Designing a nanobody against a DUF6968 protein from Streptomyces finlayi

The target is a DUF6968 domain-containing protein from Streptomyces finlayi. Its site combines an exposed strand edge, where backbone groups are available for hydrogen bonding, with a neighboring helical surface.

Target sequence: MELPSARHVVTPMSEHLNVIATRIFEAGEEREIVVTFGAPLPVGEDEWVCTYRISGLTRPDGQPLSSSSEGGESHGHDGVQAIRGALTMANATLVNARTKWGVPLTFLGQQDLMLE

Starting nanobody: QVQLVESGGGLVQAGGSLRLSCAASGFTSGDYFVWWYRQAPGKEREWVAAIRLRDGTIWYADSVKGRFTISRDNAKNTVYLQMNSLKPEDTAVYYCNVLEFIGRDTTRDYWGQGTQVTVSA

Predicted structure:
């Protein structure tokens, strides 16, 4: 699994990362917030996991983010439920950043983030 | 009206386990998410695990995945957080939070009083 950097790829330790979707948000002037979703993977009988990551999210006061603001994983009965959970949590994280910290966030110039 | 009582906190040595409980009452036909948050001294409150009661979807933060397990007991209307392989950095007050979706963009949340977890080296 590998996840190339946005600037240029140097194959890192992180094996082949099976990113299946990327969303880029405008975060005010000349800033971006990027959300990536990994392929759902089976981890047990009737249990699937979908990982998501959020990059570029910053606090206006300069304080560090908790790890829970930079990503996590969703578990579902099947891959569809796991993906839906990852979308749900990515949306909740971004909405919370907007309301709590005033982070300017748009998708295609719109306030609707279109993750739900 | 939703009411929450957390229990199960305590002092444990690193590598040990604890099981937290969140007993909830007053649910209606709404869509409820039950969250475990924690707050260490001098830090902001952060979520660590969550479960959506309607469909059983579960979430874990990276710092606890593989070590913590969230589950529910429908008969007792209780959500559990099983914490294994505890580390000193897991020391915090742990809070149960219920997030109720009232409408598409409207939520209401309810908080418990918290239960202290202390992990000694």
């Amino acid at each position: 699994m590998e996840l190339p950097s946005a600037r240029h790829v140097v194959t890192p330790m992180s094996e082949h990362l099976n990113v299946i979707a990327t969303r880029i948000f405008e975060a005010g002037e000349e800033r971006e917030i990027v959300v990536t979703f990994g392929a759902p993977l089976p981890v047990g009988e009737d249990e699937w996991v979908c990982t998501y990551r959020i990059s570029g999210l910053t606090r206006p006061d300069g304080q560090p983010l908790s790890s829970s603001s930079e990503g996590g994983e969703s578990h579902g009965h099947d891959g569809v439920q796991a993906i839906r959970g990852a979308l749900t949590m990515a949306n909740a994280t971004l909405v919370n950043a907007r309301t709590k910290w005033g982070v300017p966030l748009t998708f295609l110039g719109q306030q609707d983030l279109m993750l739900e | 009206q939703v009411q929450l009582v957390e229990s199960g906190g305590g002092l444990v040595q690193a590598g040990g386990s604890l099981r937290l409980s969140c007993a909830a009452s007053g649910f209606t036909s709404g869509d409820y998410f039950v969250w475990w948050y924690r707050q260490a001294p001098g830090k902001e409150r952060e979520w660590v695990a969550a479960i959506r009661l309607r469909d059983g979807t579960i979430w874990y933060a990276d710092s606890v995945k593989g070590r913590f397990t969230i589950s529910r007991d429908n008969a007792k209307n209780t959500v559990y957080l099983q914490m294994n392989s505890l580390k000193p950095e897991d020391t915090a007050v742990y809070y149960c939070n219920v997030l109720e979706f009232i409408g598409r963009d409207t939520t209401r949340d309810y908080w418990g009083q918290g239960t202290q977890v202390t992990v000694s080296a």

Every structure and binding effect described here is computed, and none is measured. Residues are numbered sequentially along each chain, without an antibody numbering scheme.

At the start, binder Ile58 and Tyr60 pair backbone to backbone with target His75 and Glu73, while binder Trp35, Trp47 and Trp59 gather around target Met89. Each design is made from, and compared with, the best one so far, called the parent sequence.

1. The first design combines G30S in CDR1, L53V in CDR2, and I102F and R104P in CDR3. None of the old residues holds a steady contact with the target. The predicted result is an increase in binding. The new residues make no lasting contact either, although binder Ser63 gains a hydrogen bond to target Ser67. Proline may stiffen CDR3, but no single change can be credited. All four enter the parent sequence.

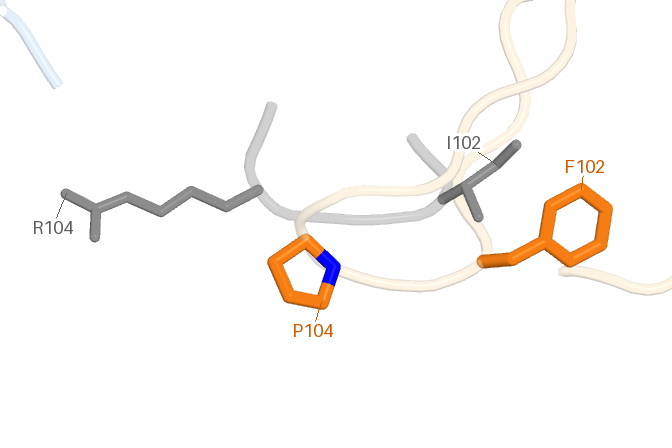
R104P and I102F are shown with old side chains gray and new ones orange; target residues, blue in these close-ups, are here too distant to draw. Dashes in these pictures mark polar contacts in a single prediction; only those that persist from model to model count as bonds in the text.

2. L99E replaces a CDR3 leucine that has no stable target contact. The computed effect on binding is strongly detrimental, and the change is dropped. The glutamate does not engage the target either, so contacts do not explain the loss. One possibility is that a charge at the base of CDR3 disturbs how the loop sits.

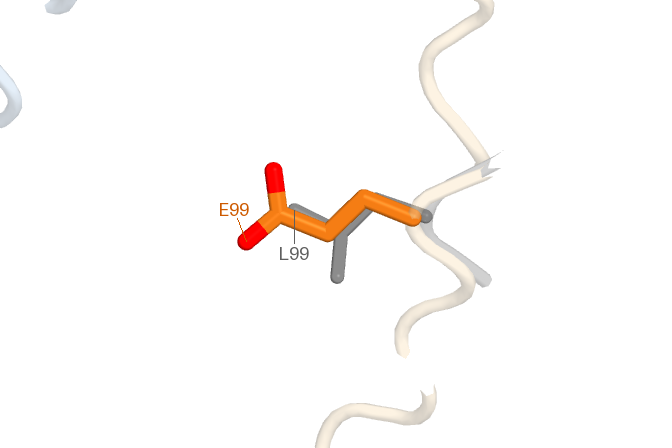
L99E is shown, with no target residue near enough to draw.

3. The next design pairs L99E with T106S, at another CDR3 position lacking steady contact. This variant is predicted to bind far more weakly than the parent sequence, which is kept. Neither new residue engages the target, and binder Ser63 loses its bond to target Ser67. L99E is the likely cause, since it produces a large loss alone.

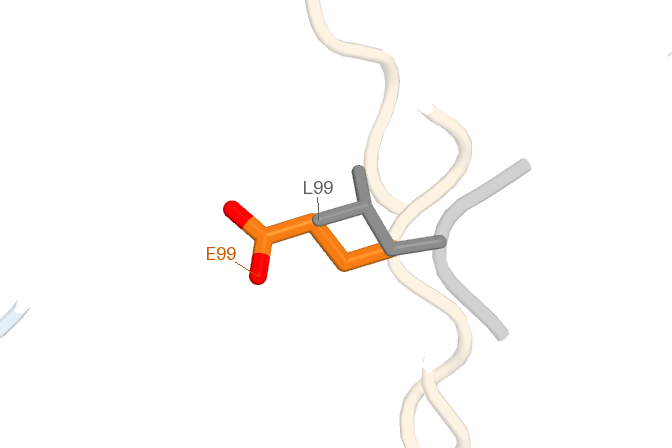
L99E is shown in this design, with no target residue in range.

4. T57V and I58V alter CDR2, where Thr57 hydrogen-bonds to target Gln81 and Ile58 both pairs with and rests against target His75. With these changes in place, predicted binding falls sharply, and both are discarded. The nanobody cannot be placed reliably on the target, so its new contacts are unknown. Valine lacks the threonine hydroxyl, which may matter, but the two changes are not separated.

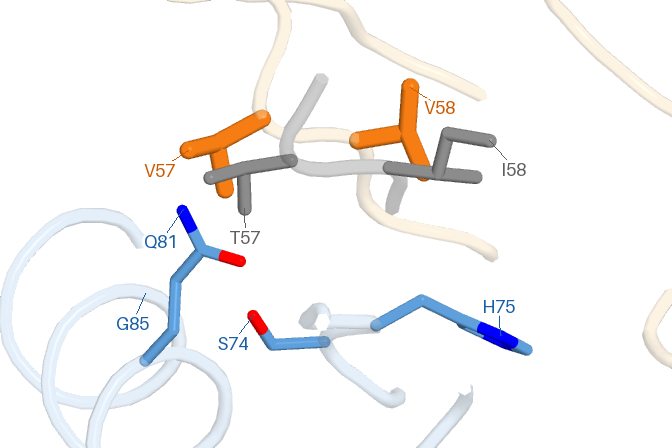
T57V and I58V are shown with target Ser74, His75, Gln81 and Gly85.

5. I58S alone replaces the isoleucine that lies against target His75. The predicted result is a large decrease in binding, so Ile58 stays. Serine preserves the backbone bond to His75 but loses the packing. A branched, nonpolar side chain favors an extended backbone, and isoleucine may help hold this stretch in shape for strand pairing.

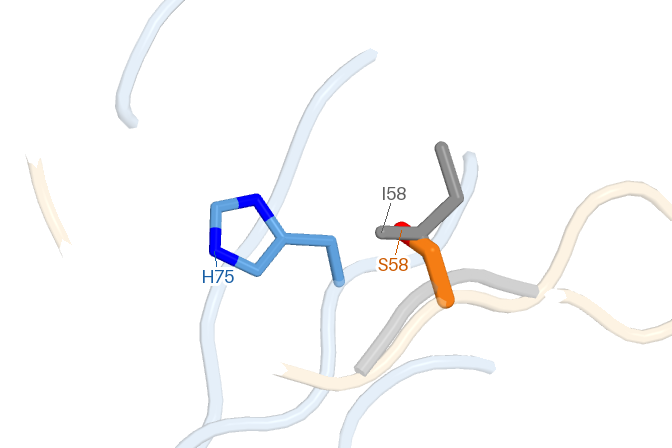
I58S is shown beside target His75.

6. G103D adds an acidic side chain at a CDR3 glycine with no persistent target contact. The modelled effect on binding is favorable. Asp103 only grazes target Asn96, but binder Phe102 now packs against target Thr88, and binder Ile58 and Asp62 gain backbone hydrogen bonds to target Ser74 and Gly71, respectively. Replacing a flexible glycine may settle the loop and improve the wider fit. G103D joins the parent sequence.

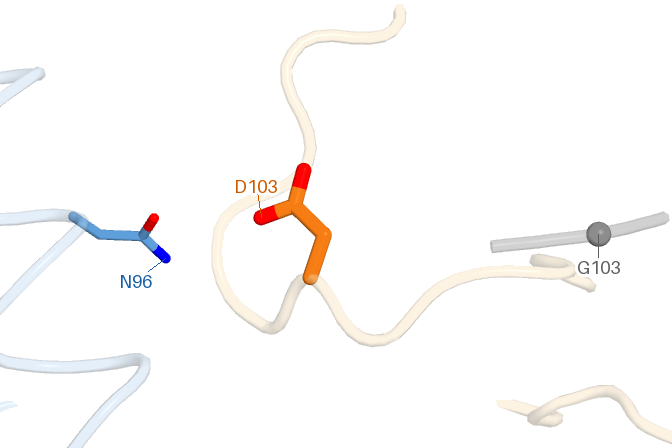
G103D is shown near target Asn96, with the old binder overlaid on the new pose.

7. T106S and R108A shorten two CDR3 side chains, neither in steady contact with the target. This variant is predicted to bind more strongly than the parent sequence, and both changes are carried forward. Ser106 and Ala108 form no stable contacts of their own, which leaves the gain unexplained. An indirect effect on loop shape or charge is plausible.

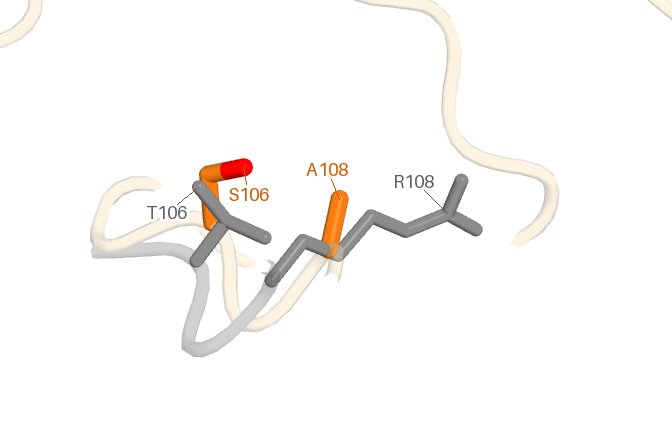
T106S and R108A are shown, with no target residue close enough to appear.

8. P104S removes a proline that, in the current parent sequence, rests on target Met89 and Ala92. With serine in place, predicted binding falls, so proline is retained. Ser104 makes no steady contact, and the backbone bonds to target Ser74 and Gly71 disappear, although binder Trp59 gains packing against target Thr88. The proline ring probably supplies both a compact nonpolar surface and a restraint on the loop.

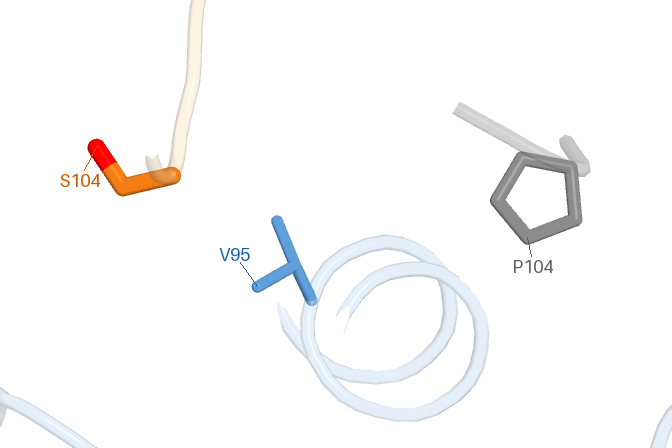
P104S is shown near target Val95, with the old binder overlaid on the new pose.

9. D55E, T57E, F102R and D103P come together. Binder Asp55, through its backbone, and Thr57 hydrogen-bond to target Gln81. Binder Phe102 covers target Thr88, Met89 and Ala92, and binder Asp103 now hydrogen-bonds to target Asn96. The predicted result is a large decrease in binding, and the set is rejected. The nanobody shifts: Glu55 keeps the backbone bond, Glu57 merely packs against target Gln81, and Arg102 and Pro103 disengage. A new salt bridge from binder Lys65 to target Glu73 does not compensate. Losing the CDR3 contacts probably contributes.

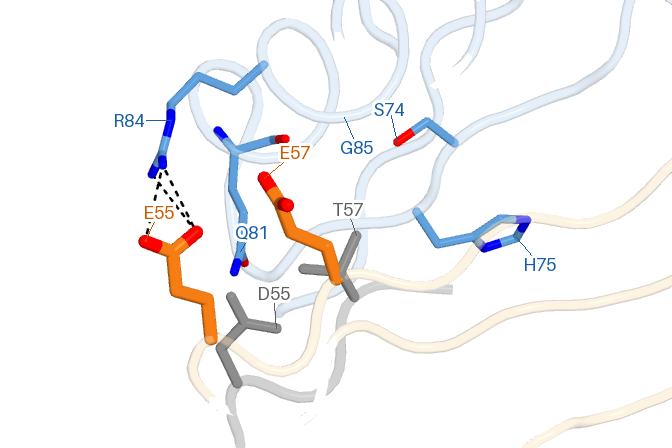
T57E and D55E are shown with target Ser74, His75, Gln81, Arg84 and Gly85.

10. F102K and P104S replace both CDR3 rings that lie against target Met89 and Ala92. The computed effect on binding is strongly detrimental, and the parent sequence stands. Neither replacement holds on to the target, and binder Asp103 loses its bond to target Asn96. The loss exceeds that of P104S alone, suggesting that charged lysine is a poor substitute for phenylalanine on this largely nonpolar patch.

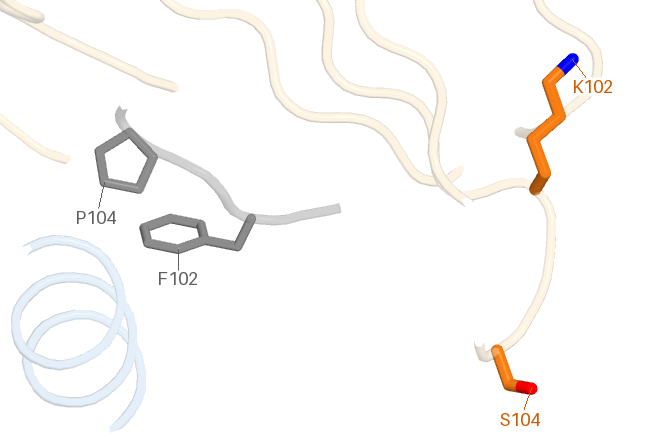
F102K and P104S are shown with the old binder overlaid on the new pose and no target residue in range.

11. W59L changes a CDR2 tryptophan that packs against target Ser74, Gly85 and Met89 and hydrogen-bonds to the Gly85 backbone. This variant is predicted to bind far more weakly than the parent sequence and is set aside. No dependable bound arrangement emerges. Leucine has neither the broad ring nor its NH donor, so it probably cannot bridge the target's strand and helix in the same way.

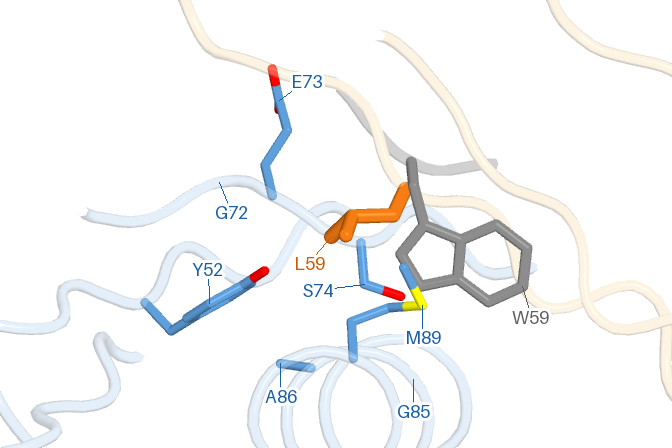
W59L is shown among target residues including Tyr52, Ser74, Gly85 and Met89.

12. D55M, F102V, D103M and P104V replace the binder's aspartate at target Gln81 and its CDR3 segment along target Thr88, Met89, Ala92 and Asn96. With these in place, predicted binding falls steeply, and none is kept. Met55 retains the backbone bond, but all three new CDR3 residues lose steady contact. Nonpolar character alone seems insufficient without a matching shape, though the individual effects are unresolved.

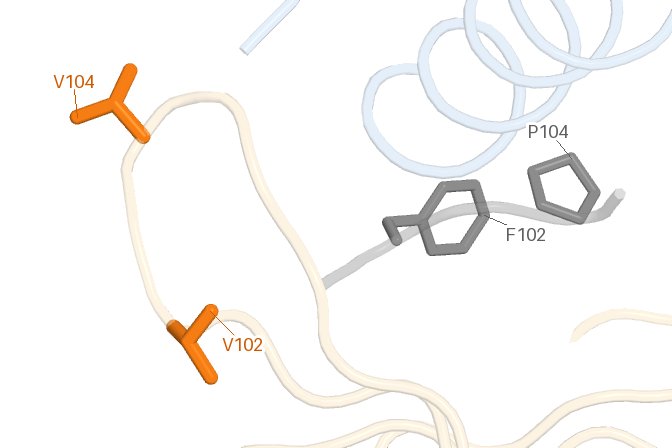
F102V and P104V are shown with the old binder overlaid on the new pose and no target residue near enough to draw.

13. I58V and W59F are conservative changes to the isoleucine bonded to target Ser74 and His75 and the tryptophan bonded to target Gly85. The predicted result is a large decrease in binding, so the parent sequence remains. Val58 still pairs with target His75, and Phe59 packs against the same residues as tryptophan, but the hydrogen bonds to Ser74 and Gly85 are gone. The missing ring NH is a plausible cause, although I58V may share responsibility.

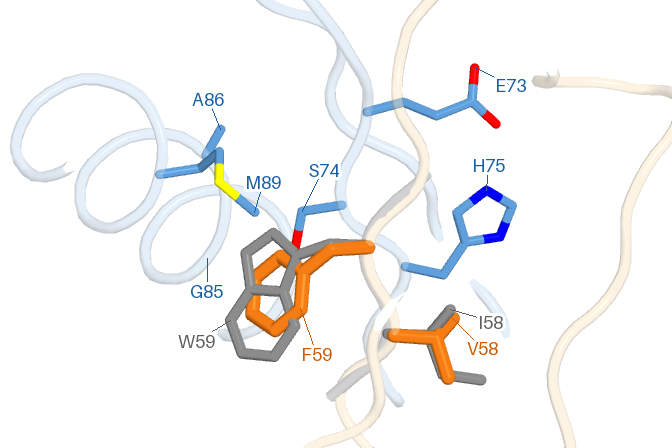
W59F and I58V are shown with target residues including Ser74, His75, Gly85 and Met89.

14. This design carries D55S, G56V, I58L and P104A. Binder Asp55 bonds to target Gln81, binder Gly56 lightly brushes target His75 and Gln81, and binder Ile58 and Pro104 meet the target's strand and helix, respectively. The modelled effect on binding is strongly detrimental, and the changes are dropped. The nanobody moves, with Ser55 losing its bond and Ala104 its packing. Val56 remains marginal, and Leu58 bonds to target His75 but no longer to Ser74. The loss may reflect several disturbances acting together.

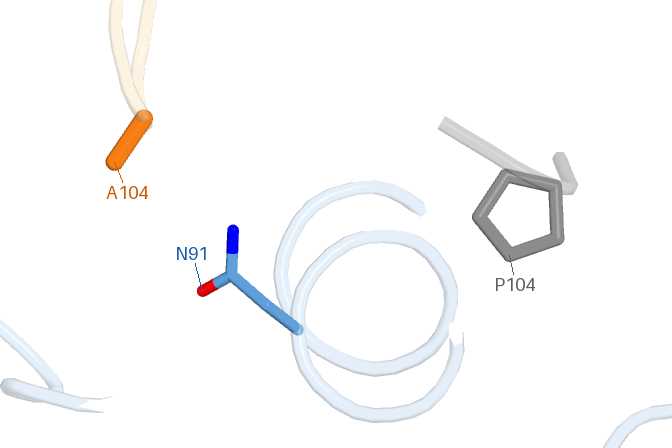
P104A is shown near target Asn91, with the old binder overlaid on the new pose.

15. T57N and P104F replace the threonine bonded to target Gln81 and the proline resting on target Met89 and Ala92. This variant is predicted to bind more weakly than the parent sequence and is not adopted. Asn57 hydrogen-bonds to target Ser74 and the His75 backbone and lies against Gln81. Phe104 finds no stable contact, however, and binder Asp103 releases target Asn96. As with P104S, losing proline may be the cost, but the effect of T57N alone is unknown.

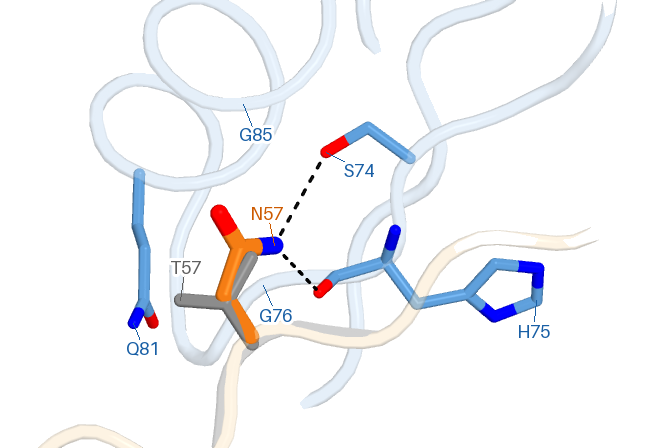
T57N is shown with target Ser74, His75, Gly76, Gln81 and Gly85.

16. D55K reverses the charge of the CDR2 residue whose backbone bonds to target Gln81. With lysine in place, predicted binding falls sharply, so Asp55 stays. The backbone bond survives, while binder Asp62 and Ser63 lose hydrogen bonds to target Gly72 and Ser67. Target Arg84 lies near this loop, so repulsion between positive charges is a reasonable inference.

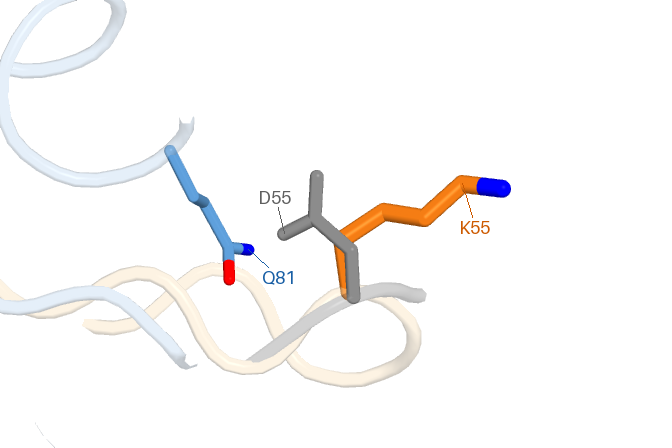
D55K is shown beside target Gln81.

17. G56Y and F102I replace the glycine that skims target His75 and Gln81 and the phenylalanine on the target helix. The predicted result is a large decrease in binding, and neither change is kept. Tyr56 adds no substantial contact, Ile102 disengages, and backbone bonds to target Ser74 and Gly71 are lost, although binder Asp55 gains a salt bridge to target Arg84. The result fits a preference for phenylalanine at 102, but the loss of glycine may also count.

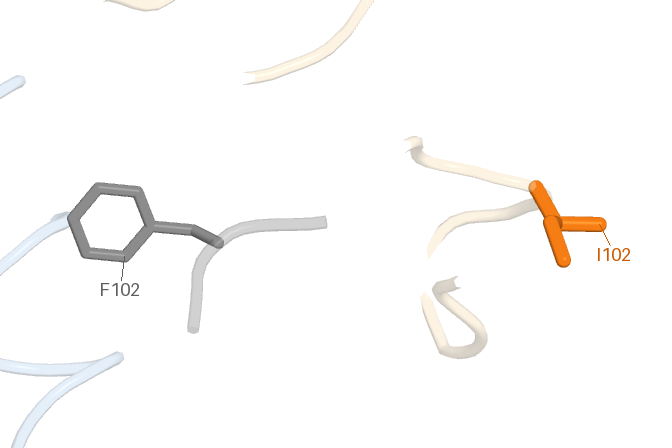
F102I is shown with the old binder overlaid on the new pose and no target residue in range.

18. D105F replaces a CDR3 aspartate that touches and hydrogen-bonds to target Asn96 and forms a salt bridge with target Lys100. The computed effect on binding is about neutral, and the parent sequence is kept. Phe105 lies against target Ala92, Thr93 and Asn96, while binder Asp103 loses its hydrogen bond. New packing appears roughly to offset the lost polar interactions.

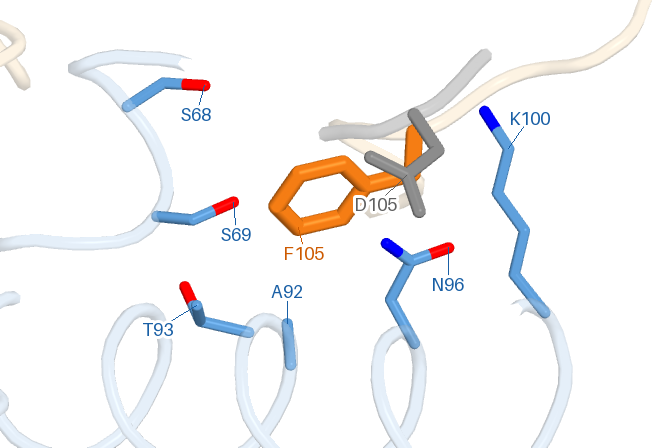
D105F is shown with target residues including Ala92, Thr93, Asn96 and Lys100.

The best overall is design 7, which carries G30S, L53V, I102F, G103D, R104P, T106S and R108A. It is predicted to bind far better than the starting nanobody, and its interface is modelled with confidence.

Final sequence: QVQLVESGGGLVQAGGSLRLSCAASGFTSSDYFVWWYRQAPGKEREWVAAIRVRDGTIWYADSVKGRFTISRDNAKNTVYLQMNSLKPEDTAVYYCNVLEFFDPDSTADYWGQGTQVTVSA

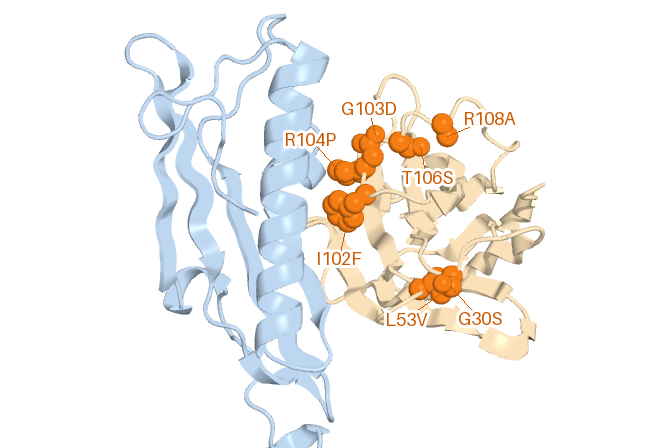
The final complex is shown with the target pale blue, the binder pale orange, and side chains that differ from the start as orange spheres.

The predictions favor a binder that pairs with the target's strand edge while covering the helix around target Met89. Binder Ile58, Tyr60 and Asp62 supply the backbone pairing, with isoleucine preferred at 58. Position 59 favors tryptophan, which offers broad packing and a hydrogen bond to target Gly85. Near target Gln81 and Arg84, the favored binder keeps acidic Asp55, small Gly56 and polar Thr57. Binder Trp35 and Trp47 also meet target Met89, and binder Glu44 and Asp62 form salt bridges with target Arg59 and Arg53, though no change tests them.

In CDR3, the predictions favor aromatic Phe102 and rigid Pro104 against target Met89 and Ala92, with binder Asp103 beside target Asn96. Binder position 105 accepts either aspartate or phenylalanine. The clearest changes to avoid are glutamate at 99, lysine at 55, serine at 58 or 104, and leucine at 59. Charged or aliphatic replacements for Phe102 are also disfavored, although that evidence comes only from combined changes.